The target was a tetratricopeptide repeat protein from Vibrio fluvialis, or possibly one domain of it. Its site was mostly helical, with nonpolar patches among acidic and basic side chains, and the binder was a helical minibinder of 88 residues.

Target sequence: MAKDSSLPIYELFNRNFEAAYPKLRNLADLGNADACYYLGKMYLRGDYVQQSDNYAFYLIKQSALQGCRDAQALISELYLQGEGCEQSRRKAILFLTKAAKQGCPDASVRLAEHYINGVVVKQNYNIALYWLRSNKPMKSLFTRKVILKEFVEQSEERREHKRLAMAINLYFSFIYWRVLKPIFTK

Starting binder: MSRLEKILRILLSLDGDADEQVKLLDEVANKDEELAKQVVERIADNLEEFPEGLVLQIAVVLKYIARRTKNPSFRREIRRIIRRLRFR

Backbone model:
């Protein structure tokens, strides 16, 4: 996303929220999605402003509805916990999925974890695998190795590892021989 | 440079040797709970300073440790830190 030069990026980076606030407020009043996201986070944490879950949720939702990927990932967590809103697992998954579709690697992994665990959504290893496969831009081989190791171990703990291992084997056969073999044989 | 700082540099490198990083993470999570606590604490103390490109890697490191600790209080602390990372 191209950087909006009117956003107080320097002030935000240096955590100078007093200097950032007037610019964010003005831009958020004009409907700027990134400003709504940053201002919403300030209200969520109480940075310079009086903390407010309700107002934070309002701002982050306005940003998420405009397609801001980071806001979509964040509001999914607010819906899961009921922070500033009525708890909604359905809306949490809806927005987490929107963030994952925009290429957010953390959202894709979190979504896959939900489908493996079966707590927030009905368990579905095929959907979990889809989201792991969809995010080829995971940049770190280390991260991929750890995520795959975690999914295999969770499947073993739940005694469902044959289904998960079969799906992984079909998709990550190259990765299995380079990544998993040293972990399991050592 | 301290032992802890060397470990963090290796674990949080985006361009590091993945096999070395996995081995080190496994040693931290499974073999030395005091070291695991120090790693988690240093991550938590600097949570706002990490570039966005490291968010997933940090989350993965924290989750790995959380699933392997036998200390429920430490596990809950790690999960709170993961939430803070996502809200930062």
């Amino acid at each position: 996303m191209a950087k909006d030069s009117s956003l107080p990026i320097y002030e935000l980076f240096n955590r100078n929220f007093e200097a950032a606030y007037p610019k964010l407020r003005n831009l958020a009043d004009l409907g700027n999605a990134d400003a709504c996201y940053y201002l919403g986070k300030m209200y969520l944490r109480g940075d310079y402003v009086q903390q407010s879950d309700n107002y934070a949720f309002y701002l982050i939702k306005q940003s998420a509805l405009q397609g801001c990927r980071d806001a979509q990932a964040l509001i999914s967590e607010l819906y899961l916990q009921g922070e500033g809103c009525e708890q909604s697992r359905r809306k949490a998954i809806l927005f987490l999925t929107k963030a994952a579709k925009q290429g957010c690697p953390d959202a894709s992994v979190r979504l896959a974890e939900h489908y493996i665990n079966g707590v927030v959504v009905k368990q579905n290893y095929n959907i979990a695998l889809y989201w792991l496969r969809s995010n080829k831009p995971m940049k770190s081989l280390f991260t991929r190795k750890v995520i795959l190791k975690e999914f295999v171990e969770q499947s073993e703990e739940r005694r469902e590892h044959k289904r998960l291992a079969m799906a992984i084997n079909l998709y990550f056969s190259f990765i299995y021989w380079r990544v998993l073999k040293p972990i399991f044989t050592k | 440079m301290s032992r802890l700082e060397k470990i963090l540099r290796i674990l949080l490198s985006l361009d590091g040797d993945a096999d070395e990083q996995v081995k080190l993470l496994d040693e931290v999570a499974n073999k030395d709970e005091e070291l695991a606590k120090q790693v988690v604490e240093r991550i938590a103390d600097n949570l706002e300073e990490f570039p966005e490109g490291l968010v997933l890697q940090i989350a993965v490191v924290l989750k790995y440790i959380a699933r392997r600790t036998k200390n429920p209080s430490f596990r809950r602390e790690i999960r709170r830190i993961i939430r803070r990372l996502r809200f930062r």

All structures and binding effects described here came from prediction, and none was measured in a lab. Substitutions always refer to the binder, and each trial was compared with the best design up to that point, called the working design.

## Trial 1: A18M+Q21N+Q57N+K63N

A18M+Q21N+Q57N+K63N was expected to reduce affinity. In helix 2, A18 had nestled against the target's L141, F142 and K145, with Q21 also on F142. In helix 4, Q57 had hydrogen bonded to target S140, and K63 had formed a salt bridge with target E113. The variant could not be placed reliably. Methionine adds bulk and asparagine shortens reach, but no one substitution could be blamed.

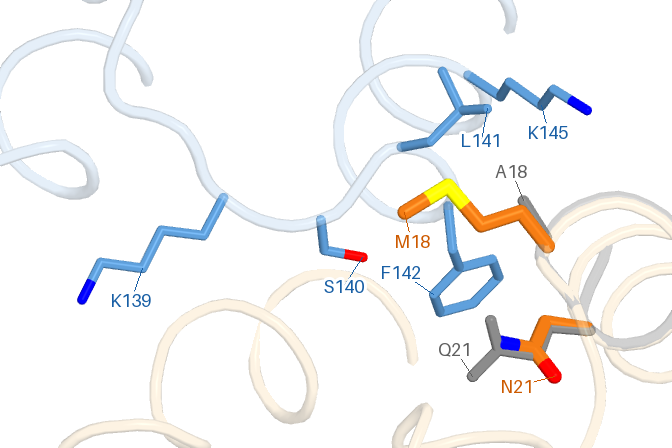
A18M and Q21N are overlaid on the earlier pose near target L141, F142 and K145, with old side chains gray, new ones orange and target residues blue. Only one of the repeated predictions is pictured each time, with dashes for its possible hydrogen bonds; the text counts only contacts that most of the models share.

## Trial 2: V61L+R67H

The pair V61L+R67H was computed to be unfavorable. Both positions lay in helix 4, where V61 had touched target F142 and R67 had formed salt bridges with target E150 and E157. No dependable binding mode emerged. Histidine, shorter and mostly neutral, probably served those glutamates poorly, though leucine may also have crowded F142.

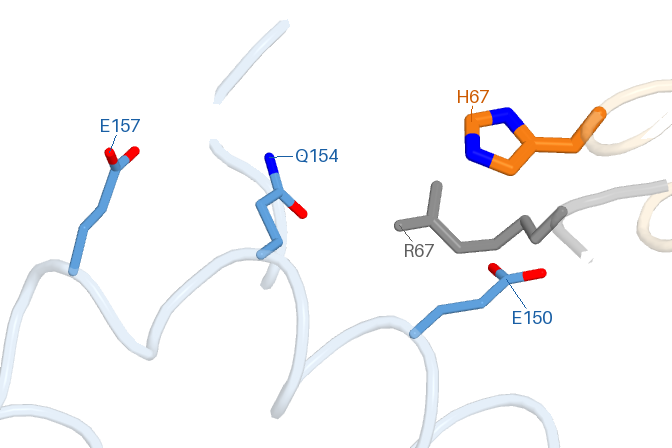
R67H is shown with target E150, Q154 and E157.

## Trial 3: Y64R

Y64R was expected to hurt binding. The helix 4 tyrosine had rested across the target's V146, K149 and E150, and with arginine the binder's placement became uncertain. Arginine could in principle pair with E150, but it would bring positive charge near K149 and give up a broad, flat ring.

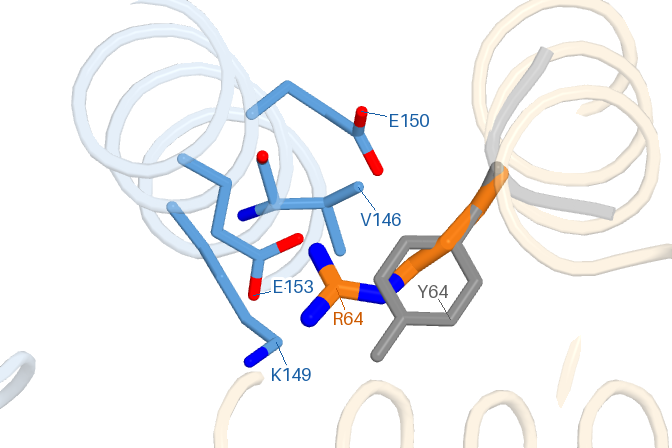
Y64R is superimposed on the earlier pose beside target V146, K149, E150 and E153.

## Trial 4: D19Y+Y64A+R67Y+R88K

Together, D19Y+Y64A+R67Y+R88K were expected to reduce affinity, and they left the pose unresolved. The substitutions removed the charge that had paired D19 in helix 2 with target K145, the ring at 64, and the charge at 67. Terminal R88 had bonded to target K41 through backbone, so lysine there was plausibly the mildest change.

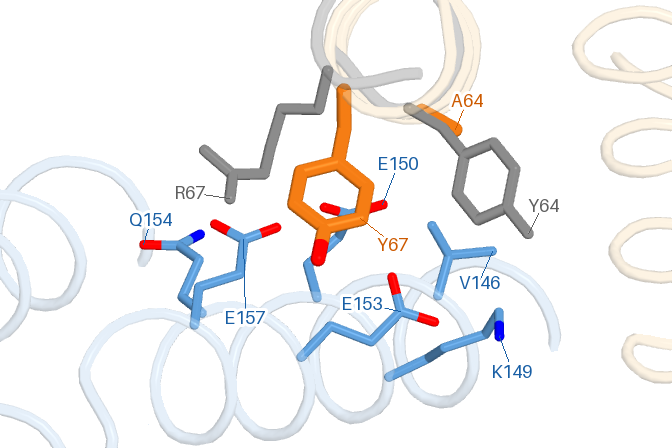
Y64A and R67Y are laid onto the earlier pose near target V146, K149, E150 and E157.

## Trial 5: Y64M

Y64M was computed to be unfavorable. Methionine offered target V146 a nonpolar partner without adding charge near K149, yet no trustworthy complex resulted. Together with the arginine result, this suggested that the shape of the tyrosine mattered.

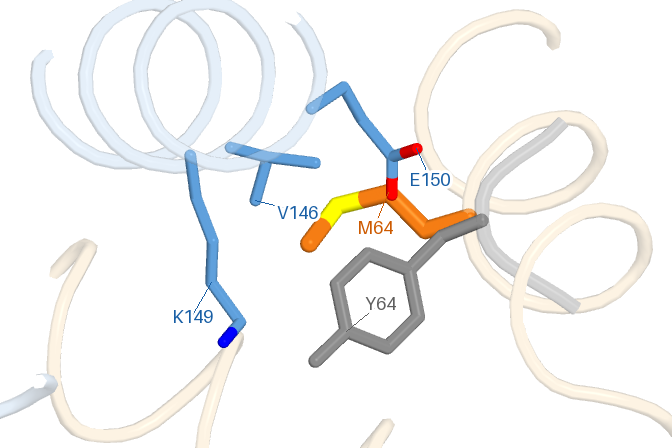
Y64M is overlaid on the earlier pose with target V146, K149 and E150.

## Trial 6: Q21I

Q21I was expected to hurt. Glutamine had leaned from helix 2 against target F142, while the isoleucine variant had no well-defined position on the target. A greasier neighbor for phenylalanine sounds attractive, but a stiff, branched side chain may have fitted less easily than a long, flexible one.

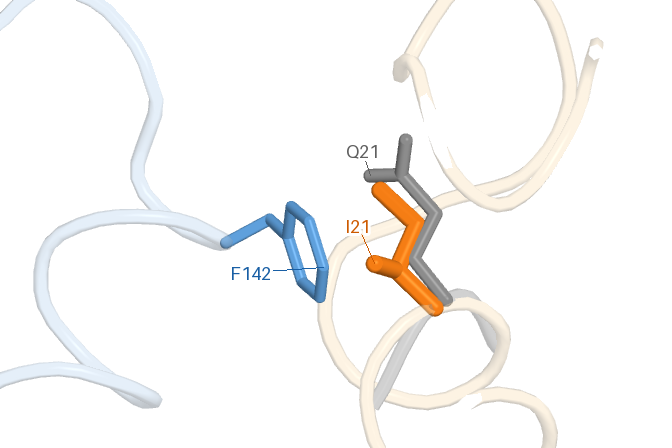
Q21I is placed on the earlier pose next to target F142.

## Trial 7: L56E+R67Q+R68K+F87I

L56E+R67Q+R68K+F87I was expected to reduce affinity. In helix 4, L56 had contacted the target's P105, M138 and T143, and R68 had paired with target E150 and E153. F87, in helix 5, had lain against target L44, L74 and E77. The new pose was too uncertain to read. A charge in a largely nonpolar patch, a neutral residue at 67 and the lost ring were all plausible costs. After this trial, the starting binder was still the working design.

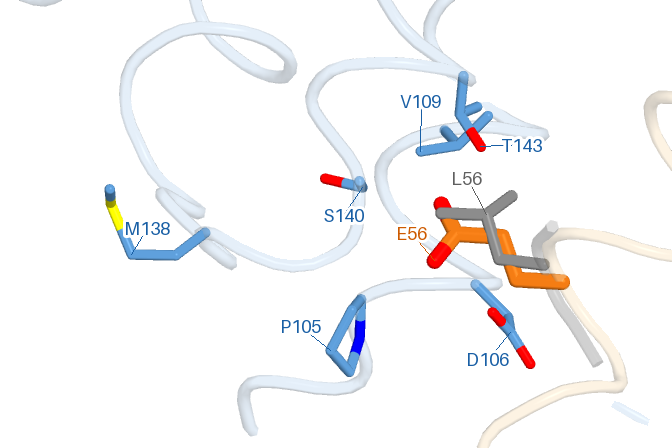
L56E is shown among target P105, D106, M138 and T143.

## Trial 8: R9A

R9A was expected to enhance affinity, and it entered the working design. Neither residue at this helix 1 position made lasting contact with the target. Elsewhere, binder Q57 gained a hydrogen bond to target T143, and R67 gained a salt bridge with target E153. Alanine favors helices and may have steadied the fold, but the contacts did not show how the effect traveled.

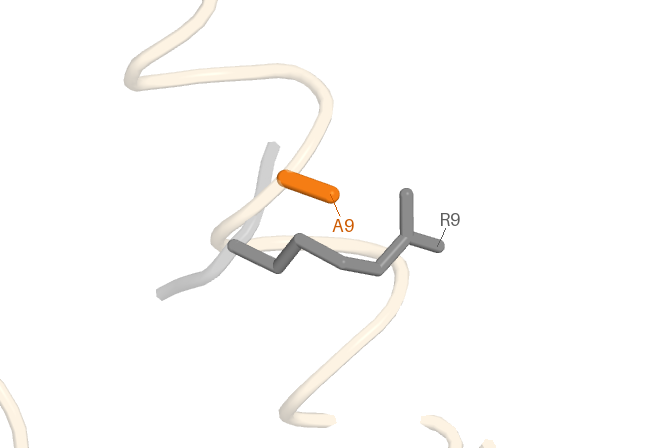
R9A is shown with no target residue close enough to draw.

## Trial 9: V60A

Applied to the new working design, V60A was computed to be unfavorable and was set aside. Valine had projected from helix 4 onto the target's V146 and I147, and the alanine variant found no convincing pose. Trimming the side chain may have left too little nonpolar contact in this particular background.

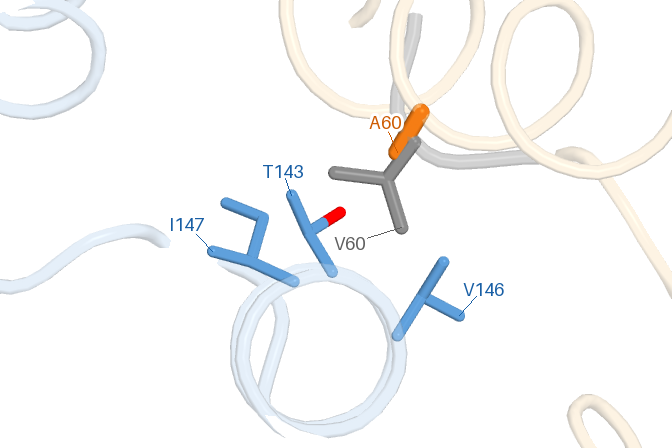
V60A is shown with target T143, V146 and I147.

## Trial 10: A18L

A18L was expected to reduce affinity sharply. Alanine's methyl group had sat close against the target's L141, F142 and K145, and with leucine the docking became unreliable. The surroundings were largely nonpolar, so lack of room was the likelier problem.

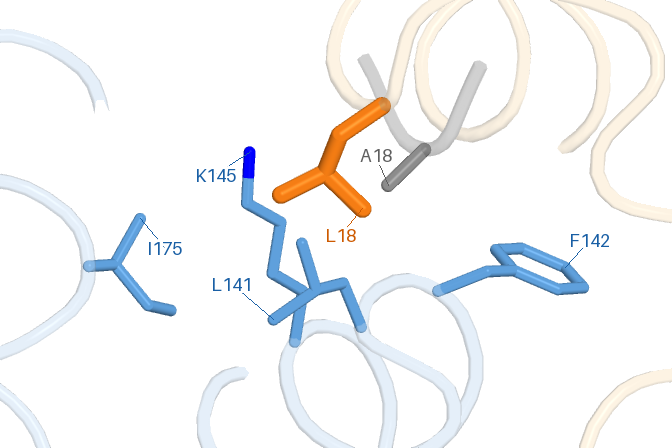
A18L is superimposed on the earlier pose near target L141, F142, K145 and I175.

## Trial 11: A18Y

A18Y was also computed to be strongly unfavorable, again without a credible pose. Methionine, leucine and tyrosine had now all appeared at 18 in variants that fared worse, the latter two alone. Helix 2 seemed to approach the target too closely here for a large side chain.

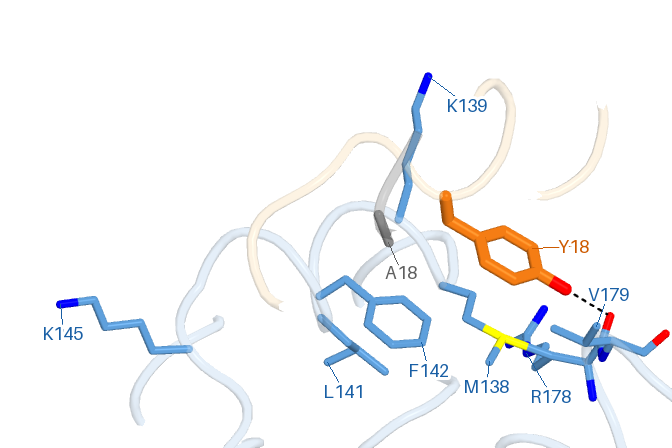
A18Y is shown with target L141, F142, K145 and their neighbors.

## Trial 12: V22L

V22L was expected to help and was carried forward. Valine had touched the target's F142 and K145 from helix 2, whereas leucine kept only F142. At a distance, binder F87 shifted toward target A73. Leucine suits a helix better than valine and may have fitted the ring more comfortably, though the contacts alone did not explain the gain.

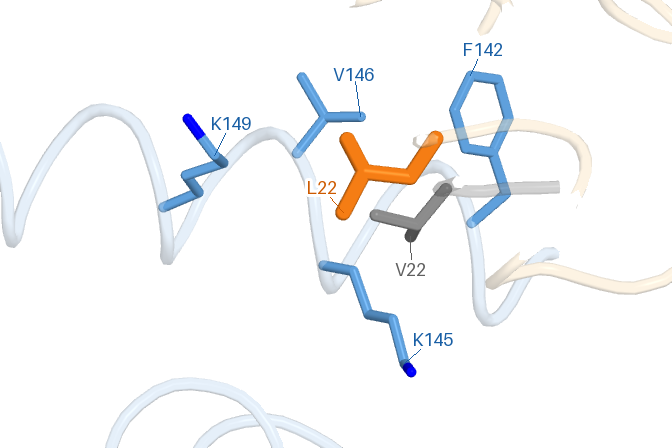
V22L is shown beside target F142, K145, V146 and K149.

## Trial 13: A59V+I81T

A59V+I81T was computed to be favorable, so both substitutions joined the working design. In helix 4, alanine had made no consistent target contact, and valine just grazed target D106. Position 81, in helix 5, stayed out of the interface with either residue. So small a change in contacts left the cause unclear, and neither substitution could be credited alone.

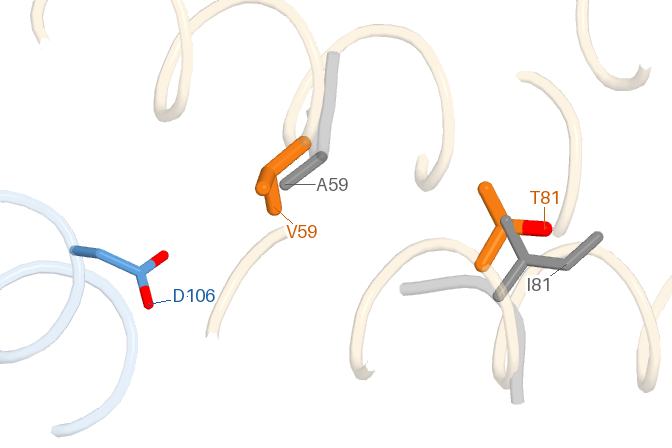
A59V and I81T are shown with target D106.

## Trial 14: F87Y

F87Y was expected to hurt and was not kept. Phenylalanine had lain by the target's A73 and L74. Tyrosine kept L74 and the backbone hydrogen bond to target R45, left A73, and reached target L44 and L78 while hydrogen bonding to target E83. Meanwhile, binder R86 lost its packing against target D106. Accommodating the hydroxyl may have shifted the end of helix 5 at a cost the new bond did not repay.

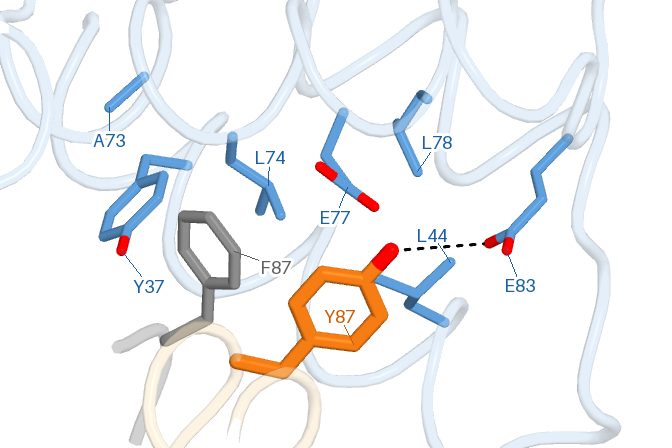
F87Y is shown among target L44, A73, L74, L78 and E83.

## Trial 15: L14E+F50Y+V60A+R79Y

The combination L14E+F50Y+V60A+R79Y was expected to enhance affinity, and all four were adopted. Loop position 14 only brushed target S140 before and after, while 50, in another loop, and 79, in helix 5, made no sustained target contact. A60 retained target V146 but gave up T143 and I147, and binder L56 also lost T143.

These contacts did not account for the improvement. Since V60A alone had been unfavorable, its companions or the substitutions adopted in between may have compensated for it.

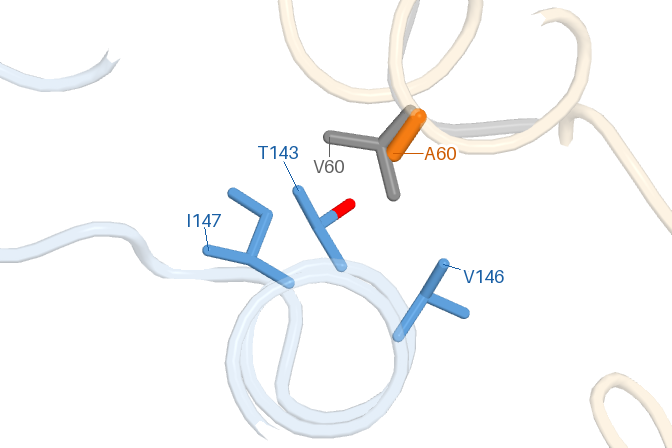
V60A is shown beside target T143, V146 and I147.

## Trial 16: Q21K+L56E

Q21K+L56E was expected to hurt binding badly and was dropped. Lysine still touched target F142, as glutamine had. Glutamate at 56, however, left leucine's partners, target V109 and M138, for T143, and binder Q57 lost its hydrogen bond to that threonine. A carboxylate in this nonpolar patch near target D106 was the likelier culprit, consistent with trial 7, although L56E was never tested alone.

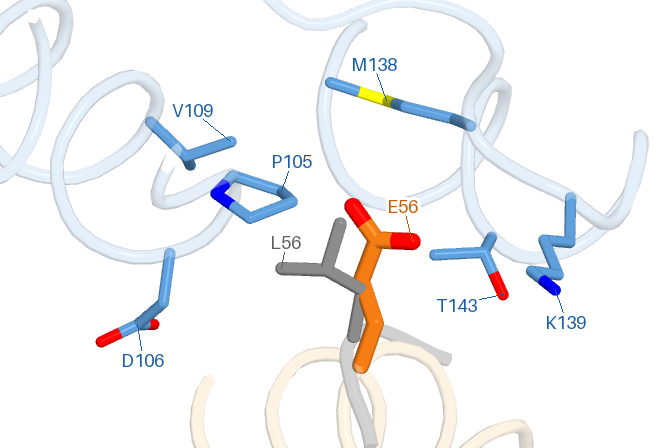
L56E is shown with target D106, V109, M138 and T143.

## What the predictions favored

The best design came from trial 15 and carried R9A+L14E+V22L+F50Y+A59V+V60A+R79Y+I81T. It had a confidently modelled interface and was computed to be far more favorable than the start.

Final binder: MSRLEKILAILLSEDGDADEQLKLLDEVANKDEELAKQVVERIADNLEEYPEGLVLQIVAVLKYIARRTKNPSFRREIYRTIRRLRFR

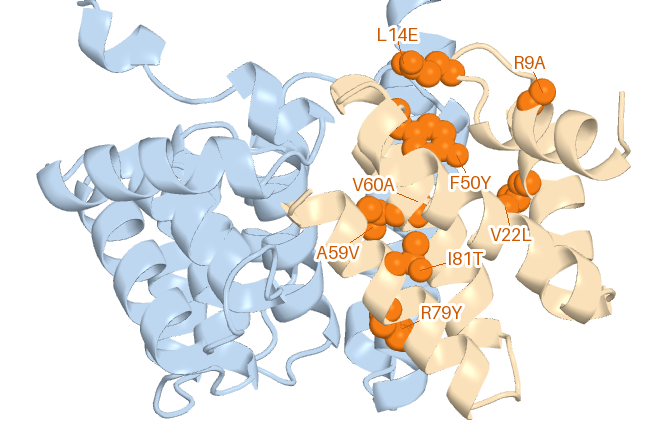
The final complex shows the target in pale blue, the binder in pale orange and side chains that differ from the start as orange spheres.

The predictions favored a binder that surrounded target F142 and V146 from helices 2 and 4. That meant small alanine at 18, glutamine at 21, leucine at 22 and tyrosine at 64, alongside L25, V61 and the hydrogen-bonding Q57. Nonpolar L56 covered target V109 and M138, and F87 met target A73 and L74. Whether position 60 tolerated alanine depended on the rest of the sequence.

Around this core, the best design retained complementary charges: binder D19 for target K145, E48 for R15, K63 for E113, R67 and R68 for the glutamates around E150, R83 for E83, and R86 for D106. None of these was changed alone, so their individual worth remained uncertain.

The predictions argued against bulk at 18, isoleucine at 21, replacing the ring at 64, a hydroxyl at 87 and, less directly, an acid at 56. They also rewarded some changes outside the interface, most clearly alanine at 9.